The starting design is a minibinder of 84 residues that meets its target, an RES domain-containing protein, through its third and fourth helices and the loop between them.

Target sequence: MSPRTLPDARTAWRIGDPDGEFPIWDDGGARRTAGRWHEAGAGVIYASLSYSTAMLEKLVHYSGDLPRNQHFIEVGIPAGTSYEVLSEAHHPGWSDRGGDVARRFGAAWYDERRSAILIVPSVVARMERNVVFNTAHPDFAGVSVGLEAPVWWDERLFRR

Starting design: MRIDSYREAARYLREYARRQPALGNELSPHSLRVLEEAARLFEASAAQGGDKDLAARAISLVDLESTDRELEDFVKAVDEHRNR

Backbone model:
């Protein structure tokens, strides 16, 4: 079964600390630590299909203090890139806090190299989607990244 | 769910859009434009002997913009037709 491919280029956004242990565009963090859609050891990178979703995904790990030293990158996903969309209706429990359903799905997608990207719903922003890149997939070589620029956080985001 | 032609796929999408208000699911203008564009692409594919690239573009529009179970089932059915 051939995977579906993007008819047009898409943009994704990833936010991180450029002075962190790994570069912003790097699969080192995922290789060390499991996430919602991957087991530890997998060569994946997460991004969001909108900039505001990327901001929200970062913010949910903070309380009282805005994230420091965060930069964003634009990620260019060319036309022809293979993709798969997780069907929420066919995978109930994908948003559970334990993450078992999502992690099992993502691990299978990754191990089977079904597509270069997996498009998944955002738990944080339920009407929005994130994208998981398989860095080992042949189509990943076509993905491009733009220059880093700092994220501006409005102080009201955590004002009480 | 089963879809047996791209012309059928186009009709399905237009009927889906038409019946949403009665179900309480008013679609945004953007969503209506996406569904109509997908329907037009399915028709164009049918007119060109089942052109798979046009069908793939139509599928992508629905697939990437839909969170509704009915449209998710539709995408699966049309993609299965495309792969036959």
């Amino acid at each position: 079964m051939s995977p579906r491919t993007l008819p047009d280029a898409r943009t994704a956004w990833r936010i991180g600390d450029p002075d962190g242990e790994f570069p912003i565009w790097d699969d080192g963090g995922a290789r060390r630590t499991a996430g919602r859609w991957h087991e530890a050891g997998a060569g994946v990178i997460y991004a969001s299909l909108s900039y505001s979703t990327a901001m929200l995904e970062k913010l949910v790990h903070y309380s009282g203090d805005l994230p420091r030293n965060q930069h964003f990158i634009e990620v260019g996903i060319p036309a022809g890139t293979s993709y798969e969309v997780l069907s929420e209706a066919h995978h109930p429990g994908w948003s559970d806090r334990g993450g078992d359903v999502a992690r099992r799905f993502g691990a299978a997608w990754y191990d089977e190299r079904r597509s270069a990207i997996l498009i998944v719903p955002s738990v944080v922003a339920r009407m929005e989607r994130n994208v998981v890149f398989n860095t080992a997939h042949p189509d990943f070589a076509g993905v491009s990244v733009g220059l880093e620029a700092p994220v501006w956080w409005d102080e009201r985001l955590f004002r009480r | 769910m089963r879809i047996d032609s791209y012309r059928e796929a186009a009709r399905y999408l237009r009927e889906y859009a038409r019946r949403q208000p009665a179900l309480g699911n008013e679609l945004s203008p953007h969503s209506l434009r996406v569904l109509e564009e997908a329907a037009r692409l399915f028709e164009a594919s049918a007119a060109q002997g089942g052109d798979k690239d046009l069908a793939a573009r139509a599928i992508s529009l629905v697939d990437l913009e839909s969170t509704d179970r009915e449209l998710e089932d539709f995408v699966k059915a049309v993609d299965e037709h495309r792969n036959r």

On the binder's third helix, Arg57 and Ser60 rest against the target's Pro7, and Arg57 also pairs with its Asp8. Binder Asp63 reaches the target's Arg4, Tyr83 and Val85, while the backbone of binder residues 63, 64 and 66 hydrogen-bonds to the target's Arg129. On the fourth helix, Arg69, Glu72 and Asp73 meet the target's Ala89, Ser87 and His90 respectively, and Asp79 lies against its Arg4.

All structures and binding outcomes here are computed, and none has been checked by experiment. Each design is made from, and compared with, the best one so far, called the reference. Mutations are always in the binder.

In this model, Arg57 to Met together with Ser60 to Met appears to leave the binder worse at binding the target. In the reference both residues pack on the target's Pro7, and Arg57 forms a salt bridge with its Asp8. Methionine could suit a proline ring, but it has no charge to offer an aspartate and is much larger than serine. The design has no reliable bound pose, so these causes cannot be separated.

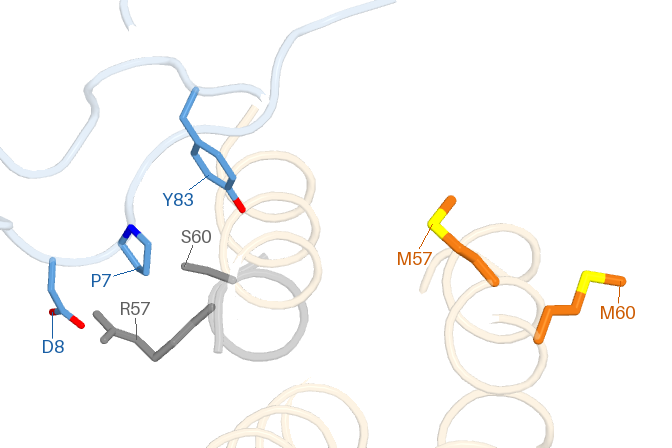
Arg57 to Met and Ser60 to Met, overlaid on the reference pose near the target's Pro7, Asp8 and Tyr83, with old side chains gray, new ones orange and target residues blue. Each close-up shows one of several predicted models, with close polar atoms joined by dashes; the text follows the consensus of the predictions, so the two can differ.

For Arg69 to Tyr with Asp79 to Gln, the predicted affinity is a decline from the reference. Arg69 lies on the target's Ala89 and hydrogen-bonds to its backbone, which a stiff aromatic side chain may struggle to reproduce. Gln79 removes a negative charge beside the target's Arg4. Either could matter, and the model cannot place this binder with confidence.

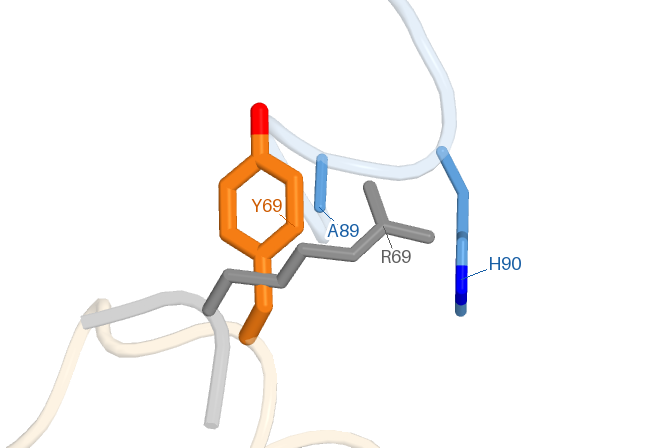
Arg69 to Tyr, with the target's Ala89 and His90.

The design carrying Glu72 to Leu and Asp73 to Ile is predicted to bind less avidly than the reference. The original acids hydrogen-bond to the target's Ser87 and His90. Neither hydrocarbon side chain can do that, which may be why no dependable complex emerges.

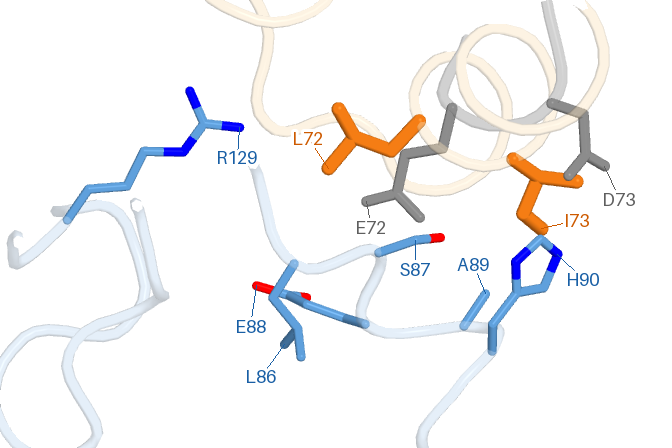
Glu72 to Leu and Asp73 to Ile, beside the target's Ser87, Glu88, Ala89 and His90.

Predicted affinity after Arg57 to Phe is reduced. Phenylalanine might stack on the target's Pro7, but it gives up the salt bridge to Asp8, and the binding pose becomes uncertain. Since this mutation comes alone, the starting design evidently depends on what sits at position 57, plausibly for its charge.

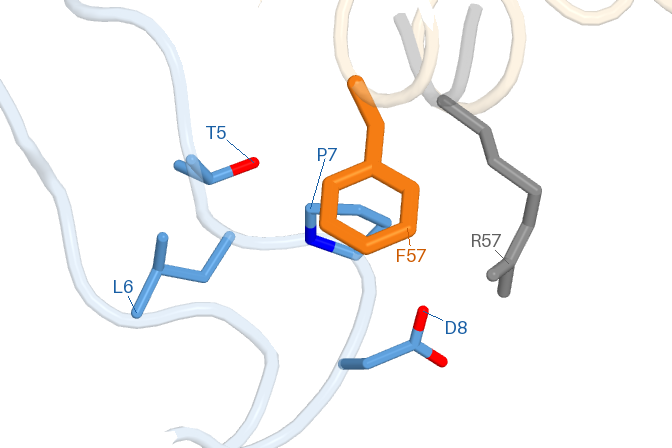
Arg57 to Phe, overlaid on the reference pose beside the target's Thr5, Leu6, Pro7 and Asp8.

With Glu65 to Asp and Asp73 to Ala in place, modelled binding is weaker than for the reference. Glu65 only grazes the target's Arg129, whereas Asp73 has a hydrogen bond to its His90 that alanine cannot make. That bond is the more obvious loss, though paired mutations and an unresolved pose leave the question open.

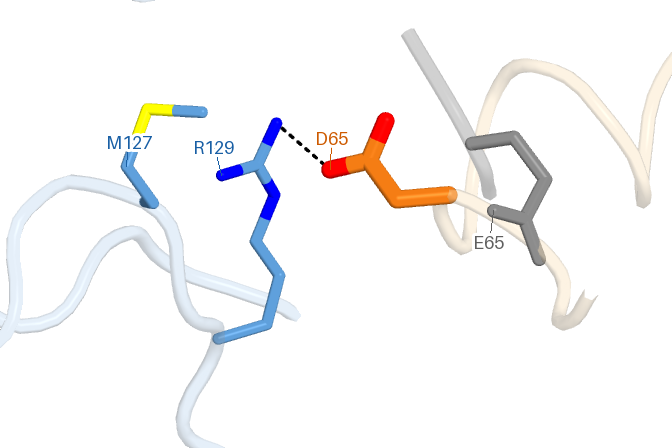
Glu65 to Asp, near the target's Met127 and Arg129.

Predicted binding with Asp63 to Tyr and Asn83 to Phe worsens. Asp63 forms a salt bridge with the target's Arg4, hydrogen-bonds to its Tyr83 and packs against both that ring and Val85. A tyrosine removes the charge and puts a bulky ring into this closely surrounded spot. The binder's Asn83 merely brushes the target's Met1, so position 63 is the likelier cause, but there is no trustworthy pose to confirm it.

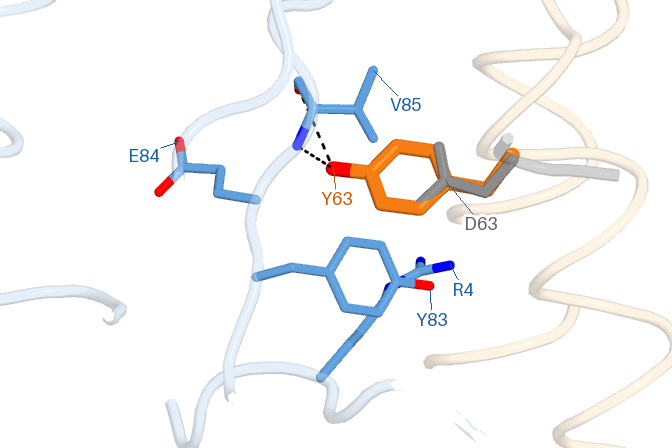
Asp63 to Tyr, with the target's Arg4, Tyr83, Glu84 and Val85.

In the model, Glu72 to Tyr leaves the binder about as good at binding as the reference. The hydrogen bond to the target's Ser87 goes, but the ring packs on Ser87 and His90, and binder Leu64 picks up contact with the target's Leu6. Added packing seems to offset the lost bond, so position 72 does not require an acid. The mutation is not carried forward.

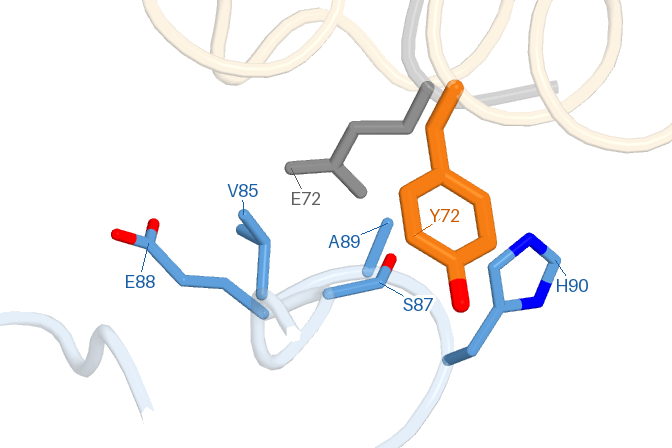
Glu72 to Tyr, among the target's Val85, Ser87, Glu88, Ala89 and His90.

The affinity prediction for Ile59 to Trp with Glu72 to Asp falls below the reference. Ile59 sits at the very edge of contact with the target's Arg4, where tryptophan adds considerable bulk. Aspartate keeps the charge at 72 but may be too short to reach the target's Ser87. The model settles on no clear arrangement, so both explanations are conjecture.

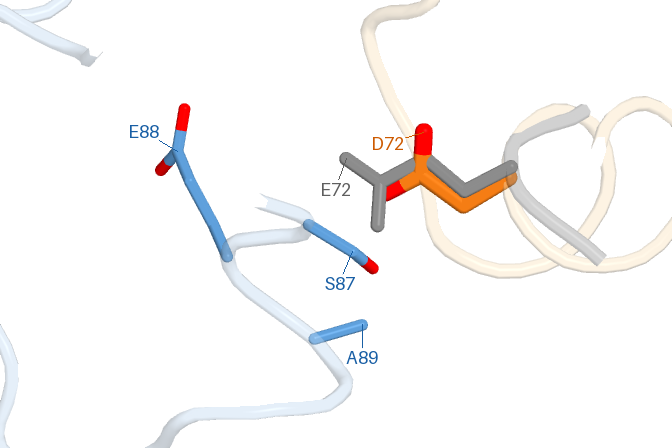
Glu72 to Asp, overlaid on the reference pose next to the target's Ser87, Glu88 and Ala89.

The design with Glu72 to Leu and Asp73 to Asn is expected to bind less avidly than the reference. Asparagine could in principle keep the hydrogen bond to the target's His90, while leucine cannot keep the one to Ser87. As with the earlier leucine design, the docking is unreliable. Keeping position 73 polar is therefore not enough in this combination.

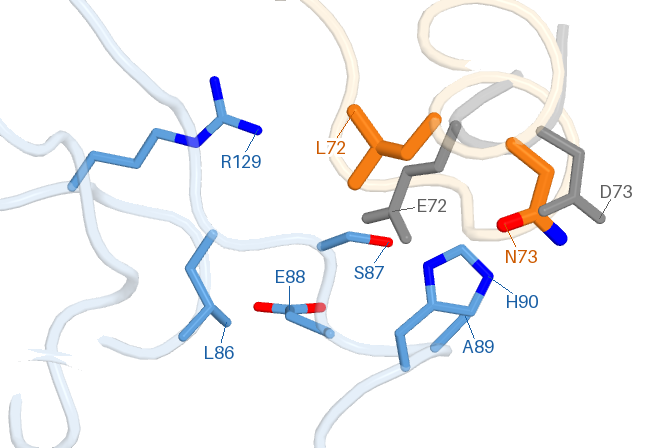
Glu72 to Leu and Asp73 to Asn, with the target's Ser87, Glu88, Ala89 and His90.

After Ser60 to Gln and Glu72 to Thr, computed affinity is lower. A longer side chain replaces the serine against the target's Pro7, and a shorter, branched one replaces the glutamate at its Ser87. Crowding at one site or lost reach at the other could be responsible, but the complex is too uncertain to tell.

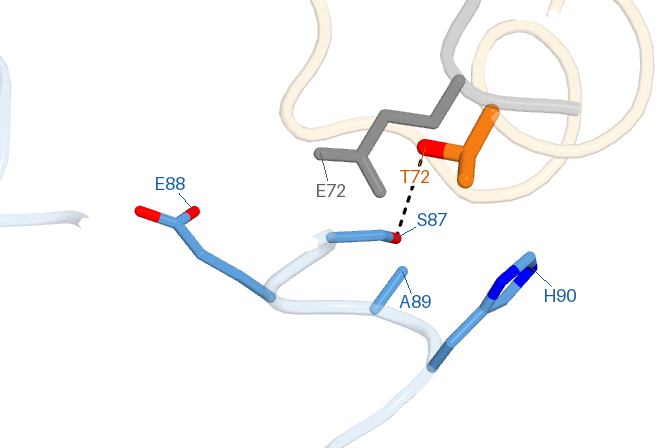
Glu72 to Thr, beside the target's Ser87, Glu88, Ala89 and His90.

With Arg57 to Ser and Glu72 to Arg, predicted binding is weaker than for the reference, again without a credible pose. Serine cannot form the salt bridge to the target's Asp8, a loss shared with the methionine and phenylalanine designs. That could account for the result, so little can be concluded about reversing the charge at 72, next to the target's Ser87.

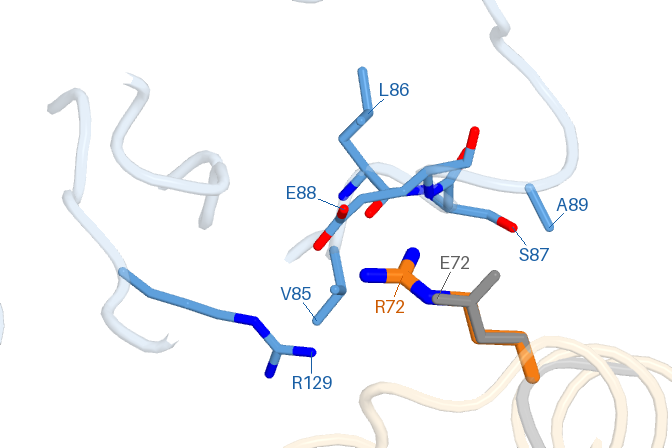
Glu72 to Arg, overlaid on the reference pose near the target's Ser87, Glu88, Ala89 and Arg129.

Modelled binding with Asp63 to Glu and Asp79 to Glu improves greatly, and this design becomes the reference. Each mutation lengthens an acid by one carbon. Glu63 keeps all of the aspartate's contacts with the target's Arg4, Tyr83, Val85 and Arg129. Glu79 turns simple packing on Arg4 into a salt bridge, so that arginine now has a partner on each binder helix. Binder Ala56 and Ile59 also pack on Arg4, and Ser60 gains a hydrogen bond to the target's Tyr83.

Meanwhile binder Arg57 lets go of Pro7 and Asp8, and Arg69 loses its bond to the Ala89 backbone. The longer acids seem to let the binder settle around Arg4 and do without those earlier supports, although neither mutation can be credited alone.

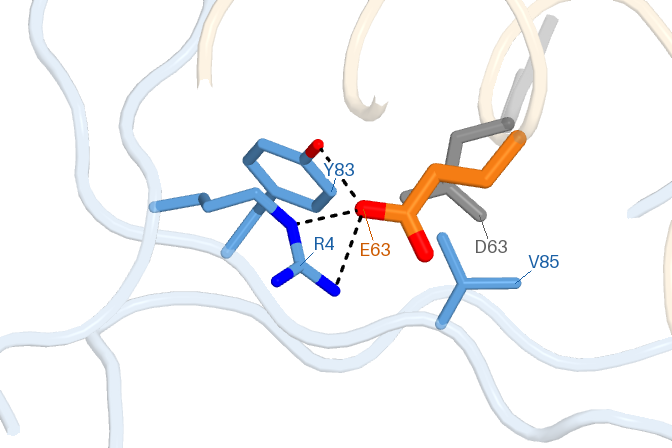
Asp63 to Glu, with the target's Arg4, Tyr83 and Val85.

In this model, Glu63 to Asp with Lys76 to Met appears to make binding far worse. Position 63 returns to the shorter acid at the target's Arg4 and Tyr83, and the lysine that packs on its His90 gives way to an uncharged side chain. The binder no longer finds a well-defined position, even with Glu79 present. This fits a need for glutamate's reach at 63, but the change at 76 may contribute just as much.

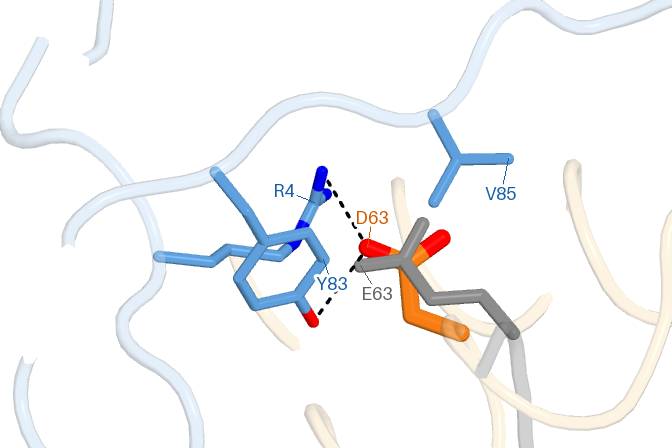
Glu63 to Asp, with the target's Arg4, Tyr83 and Val85.

For Glu72 to Gln, the predicted affinity is an improvement over the reference, and the mutation is kept. In the reference, Glu72 hydrogen-bonds to the target's Ser87 and to the backbone of Glu88 and Ala89, but this places its charge close to that of Glu88. Glutamine keeps the backbone bonds and the packing on Ser87 and Ala89, and trades the Ser87 bond for one to Glu88. The likely gain is that an amide of the same length turns a repulsive neighbor into a partner.

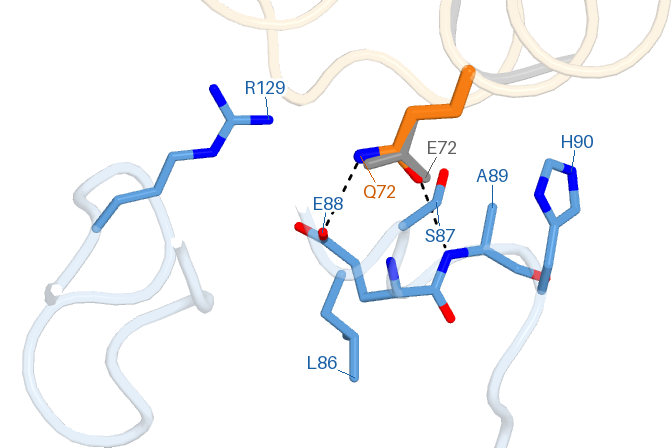
Glu72 to Gln, among the target's Ser87, Glu88, Ala89 and His90.

The design with Ser66 to Thr and Glu79 to Gln is predicted to bind less avidly than the new reference. Thr66 preserves the backbone hydrogen bond to the target's Arg129. Gln79 still reaches the target's Arg4, but with a neutral hydrogen bond in place of the salt bridge, and binder Ala56 loses its packing there. The contacts point toward the missing charge, though the threonine is not tested separately.

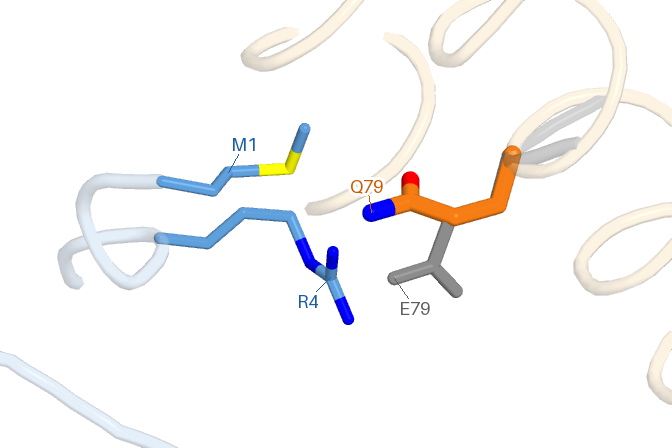
Glu79 to Gln, near the target's Met1 and Arg4.

Predicted affinity after Glu79 to Val is reduced. The short, nonpolar valine hardly reaches the target's Arg4, and the salt bridge disappears. Packing is also lost between binder Ala56 and Arg4, Thr67 and Arg129, and Gln72 and Ala89, while Arg57 returns to Pro7. This single mutation shows that position 79 matters, and suggests that its salt bridge helps to seat the rest of the interface.

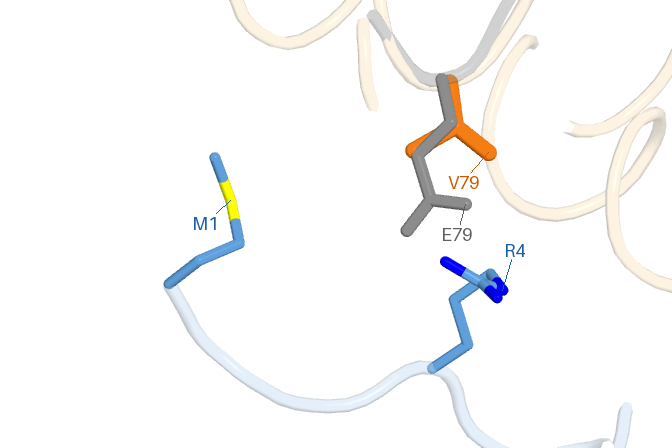
Glu79 to Val, near the target's Met1 and Arg4.

With Ser66 to Phe and Thr67 to Arg in place, modelled binding is stronger than for the reference, and both mutations are kept. Phe66 loses the backbone bond to the target's Arg129 and makes only glancing contact with it. Thr67 simply packs on Arg129, whereas Arg67 also packs on the target's Glu88 and Met127, forms a salt bridge with Glu88 and hydrogen-bonds to the backbone of Arg126, Met127 and Glu128. These gains apparently outweigh its closeness to the positive Arg129, and a new approach of binder Arg82 to the target's Arg4. The contacts favor Arg67 as the explanation, but the pair is only tested together.

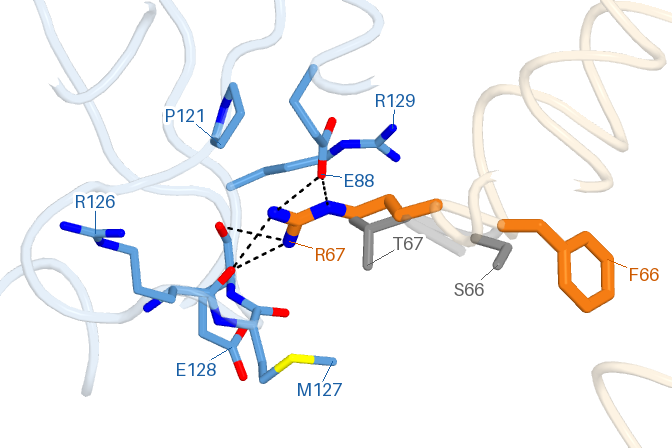
Thr67 to Arg and Ser66 to Phe, with the target's Glu88, Pro121, Arg126, Met127, Glu128 and Arg129.

This last design is the best overall, with a confidently modelled interface and far better predicted binding than the start. It carries Asp63 to Glu, Ser66 to Phe, Thr67 to Arg, Glu72 to Gln and Asp79 to Glu.

Final design: MRIDSYREAARYLREYARRQPALGNELSPHSLRVLEEAARLFEASAAQGGDKDLAARAISLVELEFRDRELQDFVKAVEEHRNR

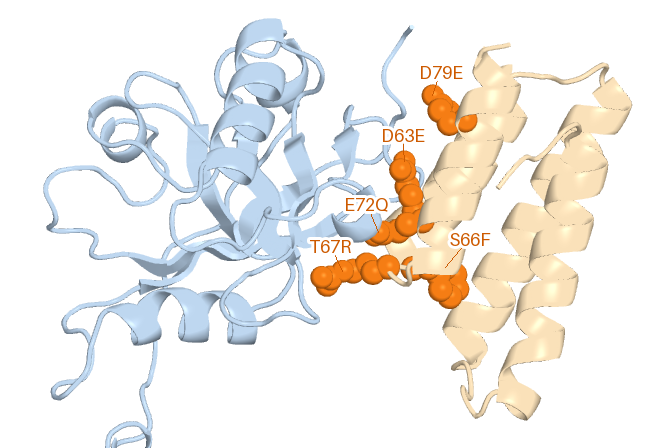
The final complex, with the target pale blue, the binder pale orange and the side chains that differ from the start as orange spheres.

The predictions favor a binder that holds the target's Arg4 with long acids, Glu63 and Glu79, with Ala56 and Ile59 packed alongside. Glu63 and the small Ser60 also hydrogen-bond to the target's Tyr83, while Leu64 covers its Leu6 and Pro7, and the backbone at 63 and 64 binds its Arg129. Around the target's Glu88, they favor a neutral amide at 72 and an arginine at 67 that can also reach the backbone of the neighboring loop. Binder Arg69, Asp73 and Lys76 complete the contact along Ala89 and His90.

The changes to avoid, by these predictions, are removing the charge at 79 and putting an acid at 72 beside Glu88. Shorter or aromatic side chains at 63, larger ones at 60, and replacements at 69, 73 or 76 also look unfavorable, though each appears only alongside another mutation. Arg57 matters in the starting pose but has no part in the final predicted interface.